# Designing a two-helix minibinder against ARL6

The target is ADP-ribosylation factor-like protein 6 (ARL6), and the binder is a 70-residue minibinder.

Target sequence: MGLLDKLQGWLGMKKKEVSIVCVGLDNSGKSTIINHLKPAKSQATEIAPTIGFTCEKFTSQRLNFAVFDMSGQGKYRNLWEPYYKDAQAIIFVIDSSDKLRMCVAKDELDALLSHPDIKSKRIPVLFFANKMDLRDALSSIKCTNLLGLEAIKDKPWHICASNALTREGLDEGVEWLTEQLSNS

Starting binder sequence: GARRERYRRKAQLYQIALAVIIRRFFTQMREELASPSPSLEGIREIFREFRENMELFFRSFREFLREVAQ

This is the structural model for those sequences.
Amino acid sequence: MGLLDKLQGWLGMKKKEVSIVCVGLDNSGKSTIINHLKPAKSQATEIAPTIGFTCEKFTSQRLNFAVFDMSGQGKYRNLWEPYYKDAQAIIFVIDSSDKLRMCVAKDELDALLSHPDIKSKRIPVLFFANKMDLRDALSSIKCTNLLGLEAIKDKPWHICASNALTREGLDEGVEWLTEQLSNS
Amino acid sequence: GARRERYRRKAQLYQIALAVIIRRFFTQMREELASPSPSLEGIREIFREFRENMELFFRSFREFLREVAQ
Repeated sequence: MGLLDKLQGWLGMKKKEVSIVCVGLDNSGKSTIINHLKPAKSQATEIAPTIGFTCEKFTSQRLNFAVFDMSGQGKYRNLWEPYYKDAQAIIFVIDSSDKLRMCVAKDELDALLSHPDIKSKRIPVLFFANKMDLRDALSSIKCTNLLGLEAIKDKPWHICASNALTREGLDEGVEWLTEQLSNS
Repeated sequence: GARRERYRRKAQLYQIALAVIIRRFFTQMREELASPSPSLEGIREIFREFRENMELFFRSFREFLREVAQ
């Protein structure tokens, strides 16, 4: 059972489709989280392979995922731009146990939110402060402060502490995201 | 092996993190000084963020070098 089953049901009933952009640094747990969100036992109907990101389309479930590998160098950002125009939600995955990676993540977040095709939209932004099980993991409150999330006024946002391996925290984030997408 | 690949990726992270910290400092300073009303408080905050991030970088990097030397 995929974590987004309720959203899929709502999308089918309303005959709508949602495109989700998911971003995170390498080893943030991004891929593991996305694997939990994908439709269970379903194969993507379209896969757009490219260097630095993956796009998977699940036409019968009305879900599209564009998963971007952030490098901190901005090397592939131009390839992501077409997917920003269609984005209806953003999932941003951070490693809460590594403050140095948070510096890089903040820079990538600032660049993402300032992009014209994202800045112009009022779409939900869900943050997973992943690796909550590690000794050095920062609280979601501390991550909020370090990333400057309270400055985000033009978009609804929510942050969850998560453990992608155990799925802890994922239900909270998915419930919030489903509510945001269902009410818009 | 796996140990060597982990060290290589971590070294790349340090290179990237340092470049990000330095670029953000100069970008923020350029924007503050180009502002119609630059503020001493704004400049102090930019230096505070830079100092804190550089301290974090060097503490983490020193620990990494000790690990590699073993």

Structures and outcomes alike are computed: every effect on binding is read from a structure prediction model's own judgment of the interface, and none was measured in a lab.

## 1. R24K

R24 sits on the binder's first helix, and this edit swaps it for lysine, another positively charged residue. Does the binder become less sticky toward the target? Yes, it is predicted to be less sticky than the running best, which here is the starting design. Neither version is placed on the target with any confidence, so no contact can be blamed. The positive charge is kept, so charge alone probably isn't all that matters at this position. R24 stays.

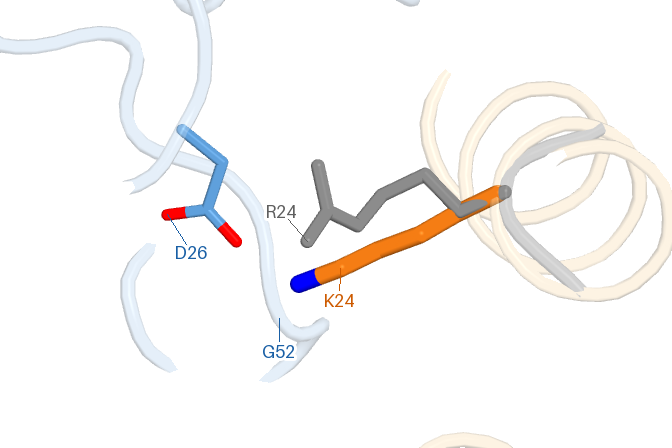
Close-up of R24K, with the old side chain in gray, the new one in orange and the target's D26 and G52 in blue. In every panel, a dashed line is a polar contact in that particular model; the text goes by what most predictions agree on, which may be fewer bonds.

## 2. N53T + F57H

Both edits fall on the binder's second helix. N53T trades one small polar side chain for another, while F57H replaces a greasy aromatic ring with a more polar one. Is this design worse at binding the target than the running best? Yes, it is predicted to be worse. The model commits to no placement before or after, so the contacts can't say why, and the two edits can't be separated. N53 and F57 both stay.

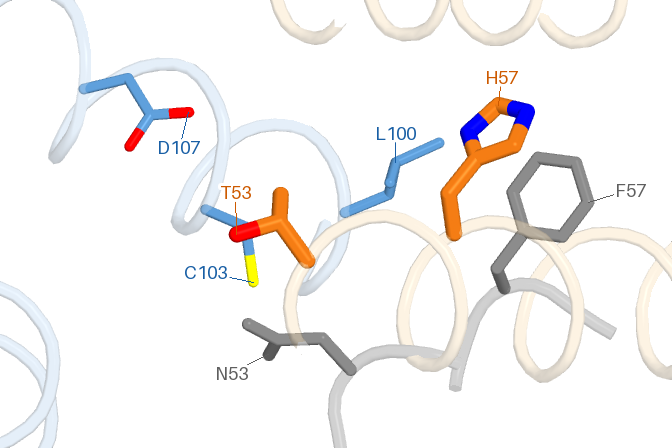
Close-up of N53T and F57H, with the target's L100, C103 and D107.

## 3. V20D + F57L

V20D puts a negative charge where the first helix had a small greasy side chain. F57L, on the second helix, keeps the side chain greasy but removes its ring. What is the binding consequence? Decline, by the model's prediction. There is again no trustworthy pose to read. F57 has now been changed in two designs that fell, but each time with a partner, so its own share remains open. The running best is still the starting design.

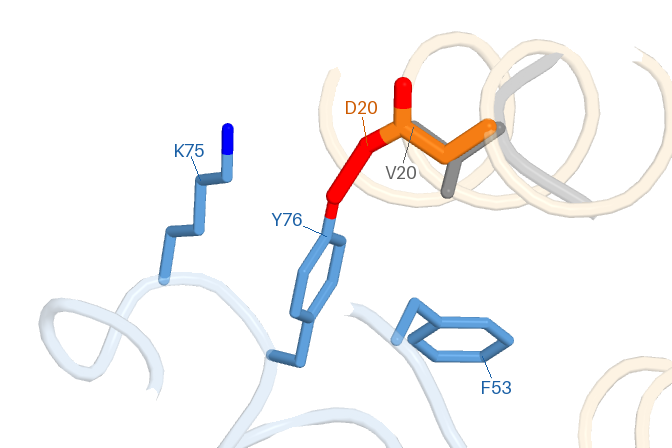
Close-up of V20D, with the target's F53, K75 and Y76.

## 4. R24Y

This edit returns to position 24 and replaces the arginine with tyrosine, which is large and aromatic but carries no positive charge. Does it show enhanced affinity over the running best? No, the predicted affinity is diminished. The pose is too uncertain to show what was lost. Still, lysine and tyrosine have each been tried here alone, and each is predicted to do worse than arginine. That suggests the position wants something specific to arginine, rather than just charge or just bulk. R24 stays.

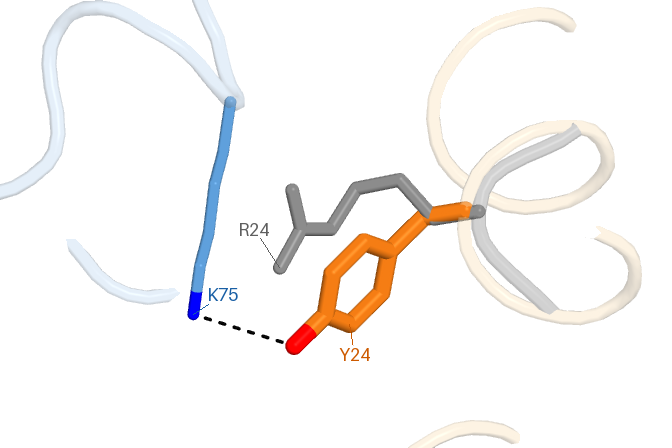
Close-up of R24Y, with the target's K75.

## 5. V20E + L56M

V20E places a negative charge on the first helix, one carbon longer than the aspartate of V20D. L56M, on the second helix, swaps one greasy side chain for a more flexible one. Does the pair reduce the binder's affinity for the target? No, the prediction leaves it about as it was. Contacts can now be read: E20 lies against the target's K99, and M56 against its L100. Both pairings are chemically sensible, an acid beside a lysine and grease beside grease, yet they bring no predicted gain. With only a tie, neither edit is carried forward.

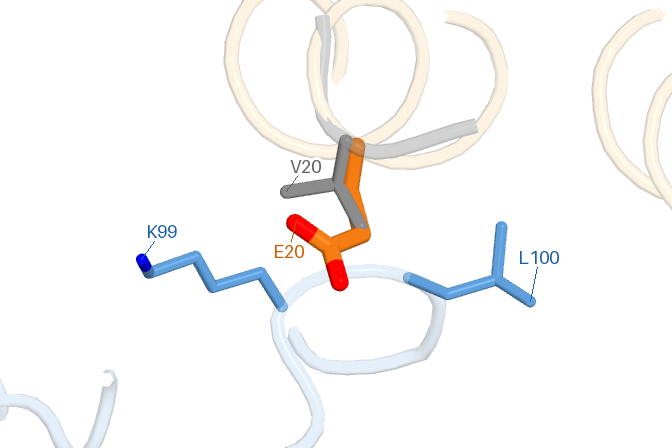
Close-up of V20E, with the target's K99 and L100.

## 6. R9H + A17K

Both edits are on the first helix. R9H gives up most of a positive charge near the start of the binder, and A17K replaces a tiny side chain with a long, charged one. Does the binder become less sticky toward the target? Yes, less sticky, according to the model. No dependable contacts exist for either version, so the cause can't be assigned to one edit or the other. R9 and A17 stay.

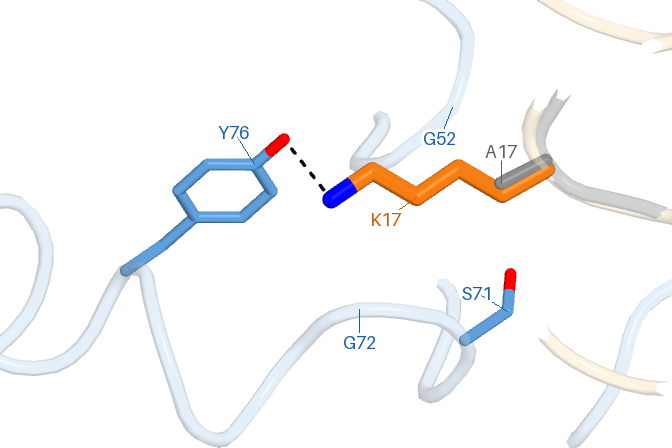
Close-up of A17K, with the target's G52, S71, G72 and Y76.

## 7. R9N + A17L

The same two positions change again. R9N removes the positive charge for a short polar side chain, and A17L adds bulk without charge. Is this design worse at binding the target than the running best? Yes, it is predicted to be worse. The placement remains unsettled. Position 17 has now been enlarged with both a charged and a greasy side chain, so a dislike of size there is possible, but R9 changed both times as well. Neither edit is kept.

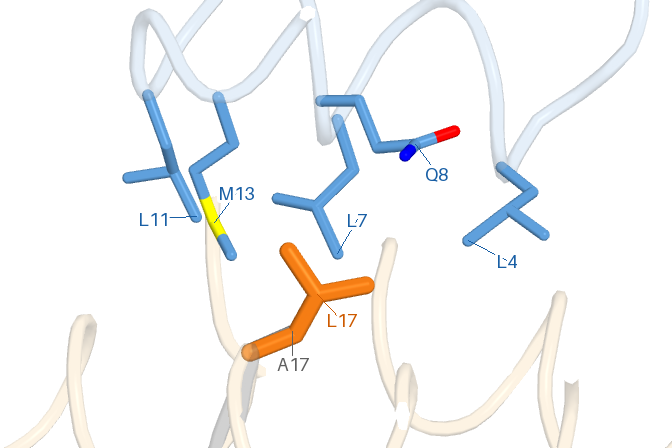
Close-up of A17L, with the target's L4, L7, Q8, L11 and M13.

## 8. A17K + L56E

A17K comes back, this time without any change at R9. Its partner, L56E, puts a negative charge in place of a greasy side chain on the second helix. What is the binding consequence? Decline, again as a prediction. The contacts are unreadable on both sides. A17K has now appeared in two designs that fell, with different partners, which strengthens the suspicion against it without proving it. The running best remains the starting design.

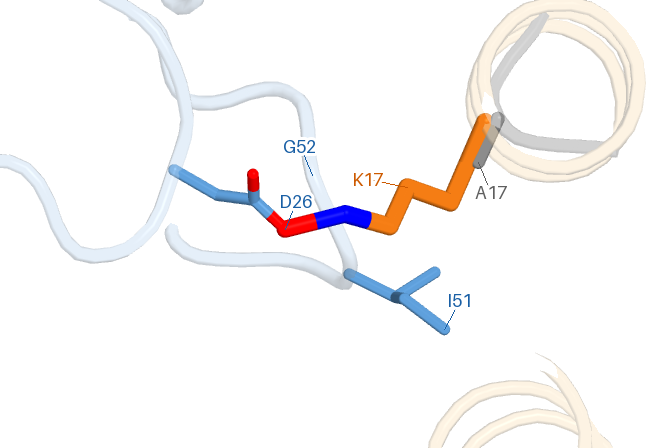
Close-up of A17K, with the target's D26, I51 and G52.

## 9. L56I

Position 56 is changed alone here, from leucine to isoleucine, a side chain of the same size and greasiness that branches closer to the backbone. Does it show enhanced affinity over the running best? Yes, the predicted affinity is enhanced. I56 settles against the target's K99, L100 and C103, a largely nonpolar patch that plausibly suits a greasy side chain. Why isoleucine should beat leucine is less clear, because the earlier pose was too uncertain to compare. L56I is carried forward into the new running best.

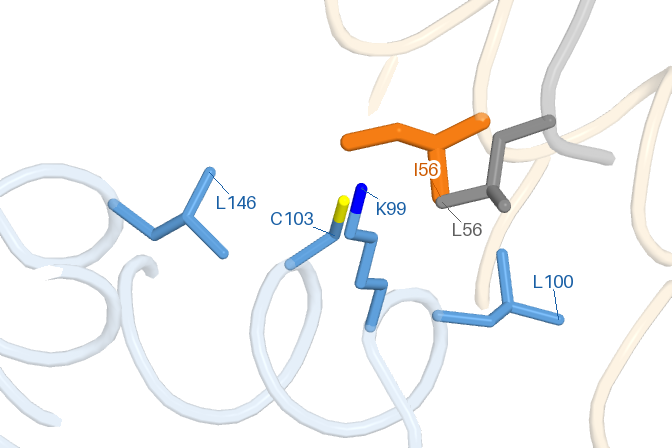
Close-up of L56I, with the target's K99, L100, C103 and L146.

## 10. N53L

On the second helix, N53 rests against the target's C103 in the running best. This edit replaces it with leucine, which is greasier and slightly larger. Does it reduce the binder's affinity for the target? Yes, the model expects it to. The contact with C103 can no longer be read, because the pose itself loses the model's confidence. Extra grease might seem welcome beside a cysteine, but the prediction doesn't support it, and the contacts don't explain why. N53 stays.

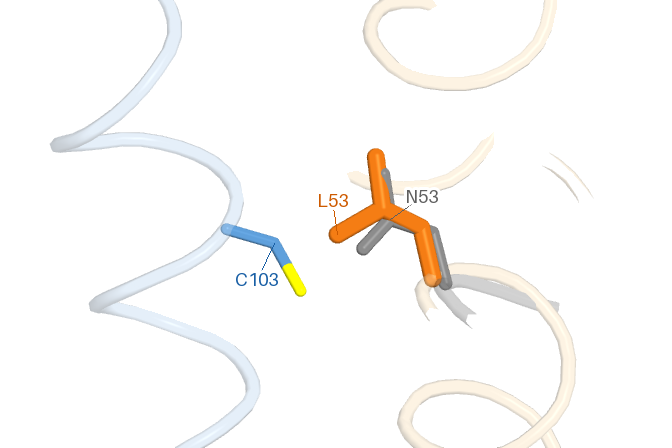
Close-up of N53L, with the target's C103.

## 11. Y14H + A19R

Both edits are on the first helix. Y14H swaps one aromatic ring for a smaller, more polar one, and A19R turns a tiny side chain into a long, positively charged one. Does the binder become less sticky toward the target? No, it is predicted to become far stickier. H14 keeps the contact with L100 that Y14 had, while R19 makes a slight new contact with Q73, where A19 had none. Elsewhere, the binder's I16 now meets V104 and its S60 meets L100. A polar side chain reaching a polar glutamine is reasonable, but so slight a contact hardly accounts for so large a gain, and the two edits can't be told apart. Both are carried forward.

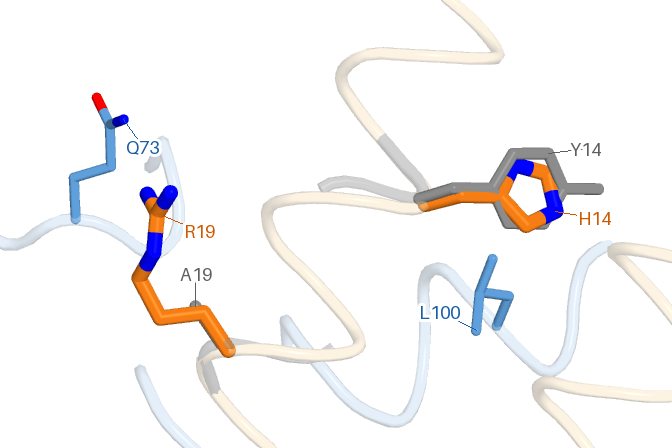
Close-up of Y14H and A19R, with the target's Q73 and L100.

## 12. R23Q + R24V

These neighbors on the first helix both lose their positive charge. In the running best, R23 forms a salt bridge with the target's D107, and R24 forms salt bridges with D107 and D110, despite sitting close to the like-charged K106. Is this design worse at binding the target than the running best? Yes, far worse, as predicted. Q23 now only grazes N78, V24 lies against K75 and Y76, and the whole binder adopts a different pose. The likely reason is that nothing positive is left to answer the two aspartates. Both arginines stay.

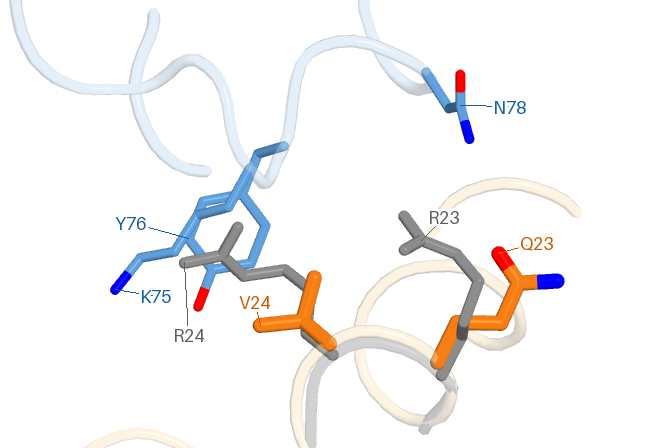
Close-up of R23Q and R24V, with the target's K75, Y76 and N78.

## 13. K10Q + L13E

Two more first-helix positions change together. K10Q removes a positive charge from a residue with no steady contact, and L13E gives a negative charge to one that lies against the target's L100 and R101. What is the binding consequence? Improvement, in the model's estimate. Q10 still touches nothing steadily, while E13 keeps R101 and gives up L100. An acid beside an arginine is a natural match, though the pair can't be split. Elsewhere, V20 gains V104, I21 gains C103, and E52 forms a salt bridge with K142. In exchange, I16 loses G72 and V104, and N53 loses C103. Both edits are carried forward.

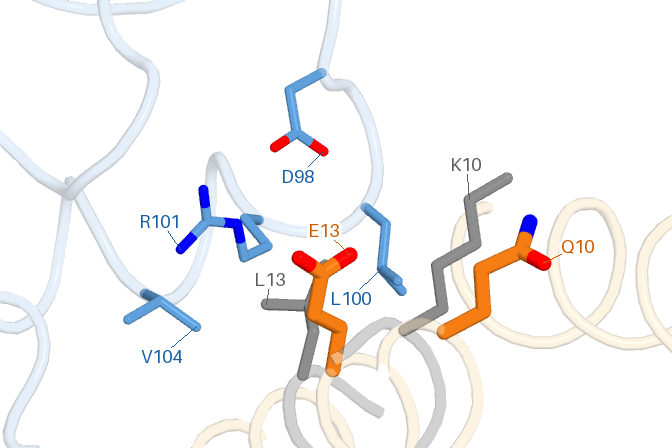
Close-up of K10Q and L13E, with the target's D98, L100, R101 and V104.

## 14. R23K

R23 is changed alone, to the other long, positively charged residue. Does it show enhanced affinity over the running best? No, the predicted affinity is comparable. K23 makes the same salt bridge with D107 that R23 did, so a positive charge is probably what counts here. With no gain, R23 stays.

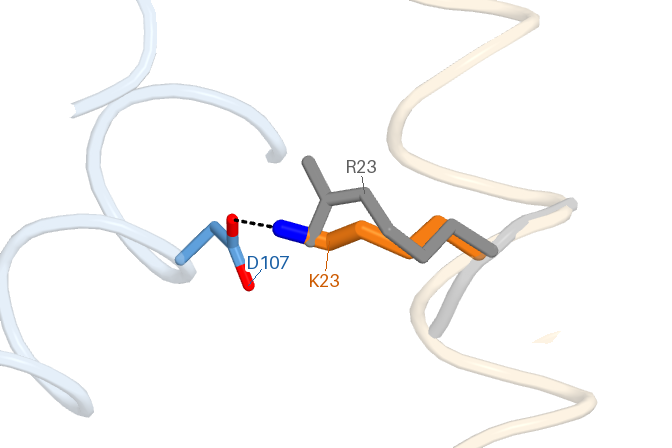
Close-up of R23K, with the target's D107.

## 15. I16Y

I16, on the first helix, lies against the target's Q73. The edit replaces it with tyrosine, which is larger and can also form hydrogen bonds. Does it reduce the binder's affinity for the target? No, the prediction leaves it about the same. Y16 still touches Q73, adds a hydrogen bond to that residue's backbone, and reaches V104. Meanwhile the binder's E13 ends up near D26, and two negative charges close together may offset some of the benefit. I16 stays.

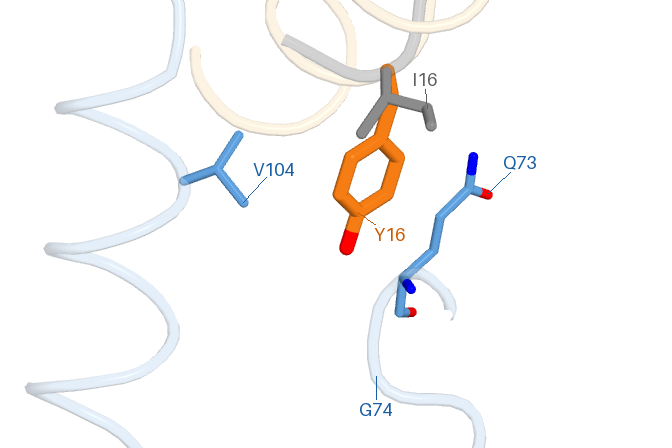
Close-up of I16Y, with the target's Q73, G74 and V104.

## The overall best

The best design is the start plus L56I, Y14H, A19R, K10Q and L13E. It is predicted to bind far better than the start, in a pose the model now trusts.

Final binder sequence: GARRERYRRQAQEHQIALRVIIRRFFTQMREELASPSPSLEGIREIFREFRENMEIFFRSFREFLREVAQ

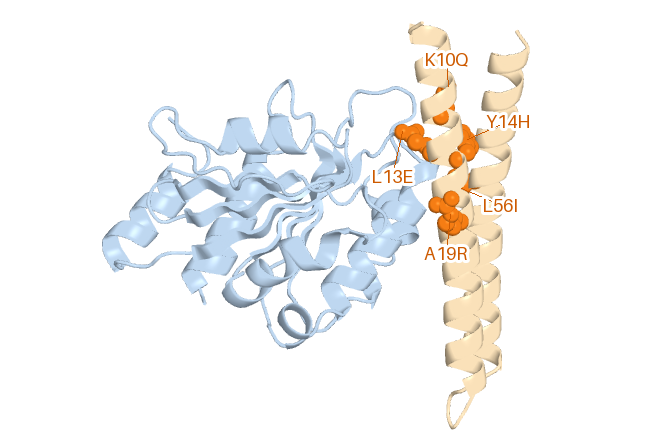
The whole final complex, with the target in pale blue, the binder in pale orange and the side chains that differ from the start as orange spheres.

## What this target wants from a binder

The predictions favor a first helix that carries most of the interface. Its clearest demand is positive charge facing D107 and D110. At position 23, arginine and lysine do equally well. At position 24, arginine is favored over lysine and tyrosine, and losing both charges together is costly.

Around L100, C103 and V104, the final design uses mostly small or greasy side chains: A17, V20 and I21, with H14 also on L100. Larger residues at 17 are best avoided, though they were only tried alongside other edits. At 20, aspartate appeared in a design that fell and glutamate in one that tied, so an acid there offers no predicted advantage.

At the edges, polarity has a place. R19 hydrogen-bonds to Q73, and E13 sits against R101, though each arrived with a partner edit. Position 16 accepts isoleucine or tyrosine.

On the second helix, position 56 favors isoleucine against K99 and L146, methionine brought no gain in its pair, and glutamate is a poor bet. E52 pairs with K142, so an acid suits that spot. N53 is best left alone: leucine is predicted to hurt, and threonine fell in a paired design. In short, match the aspartates with arginine, keep the center greasy but not bulky, and place acids only where the target offers a positive charge.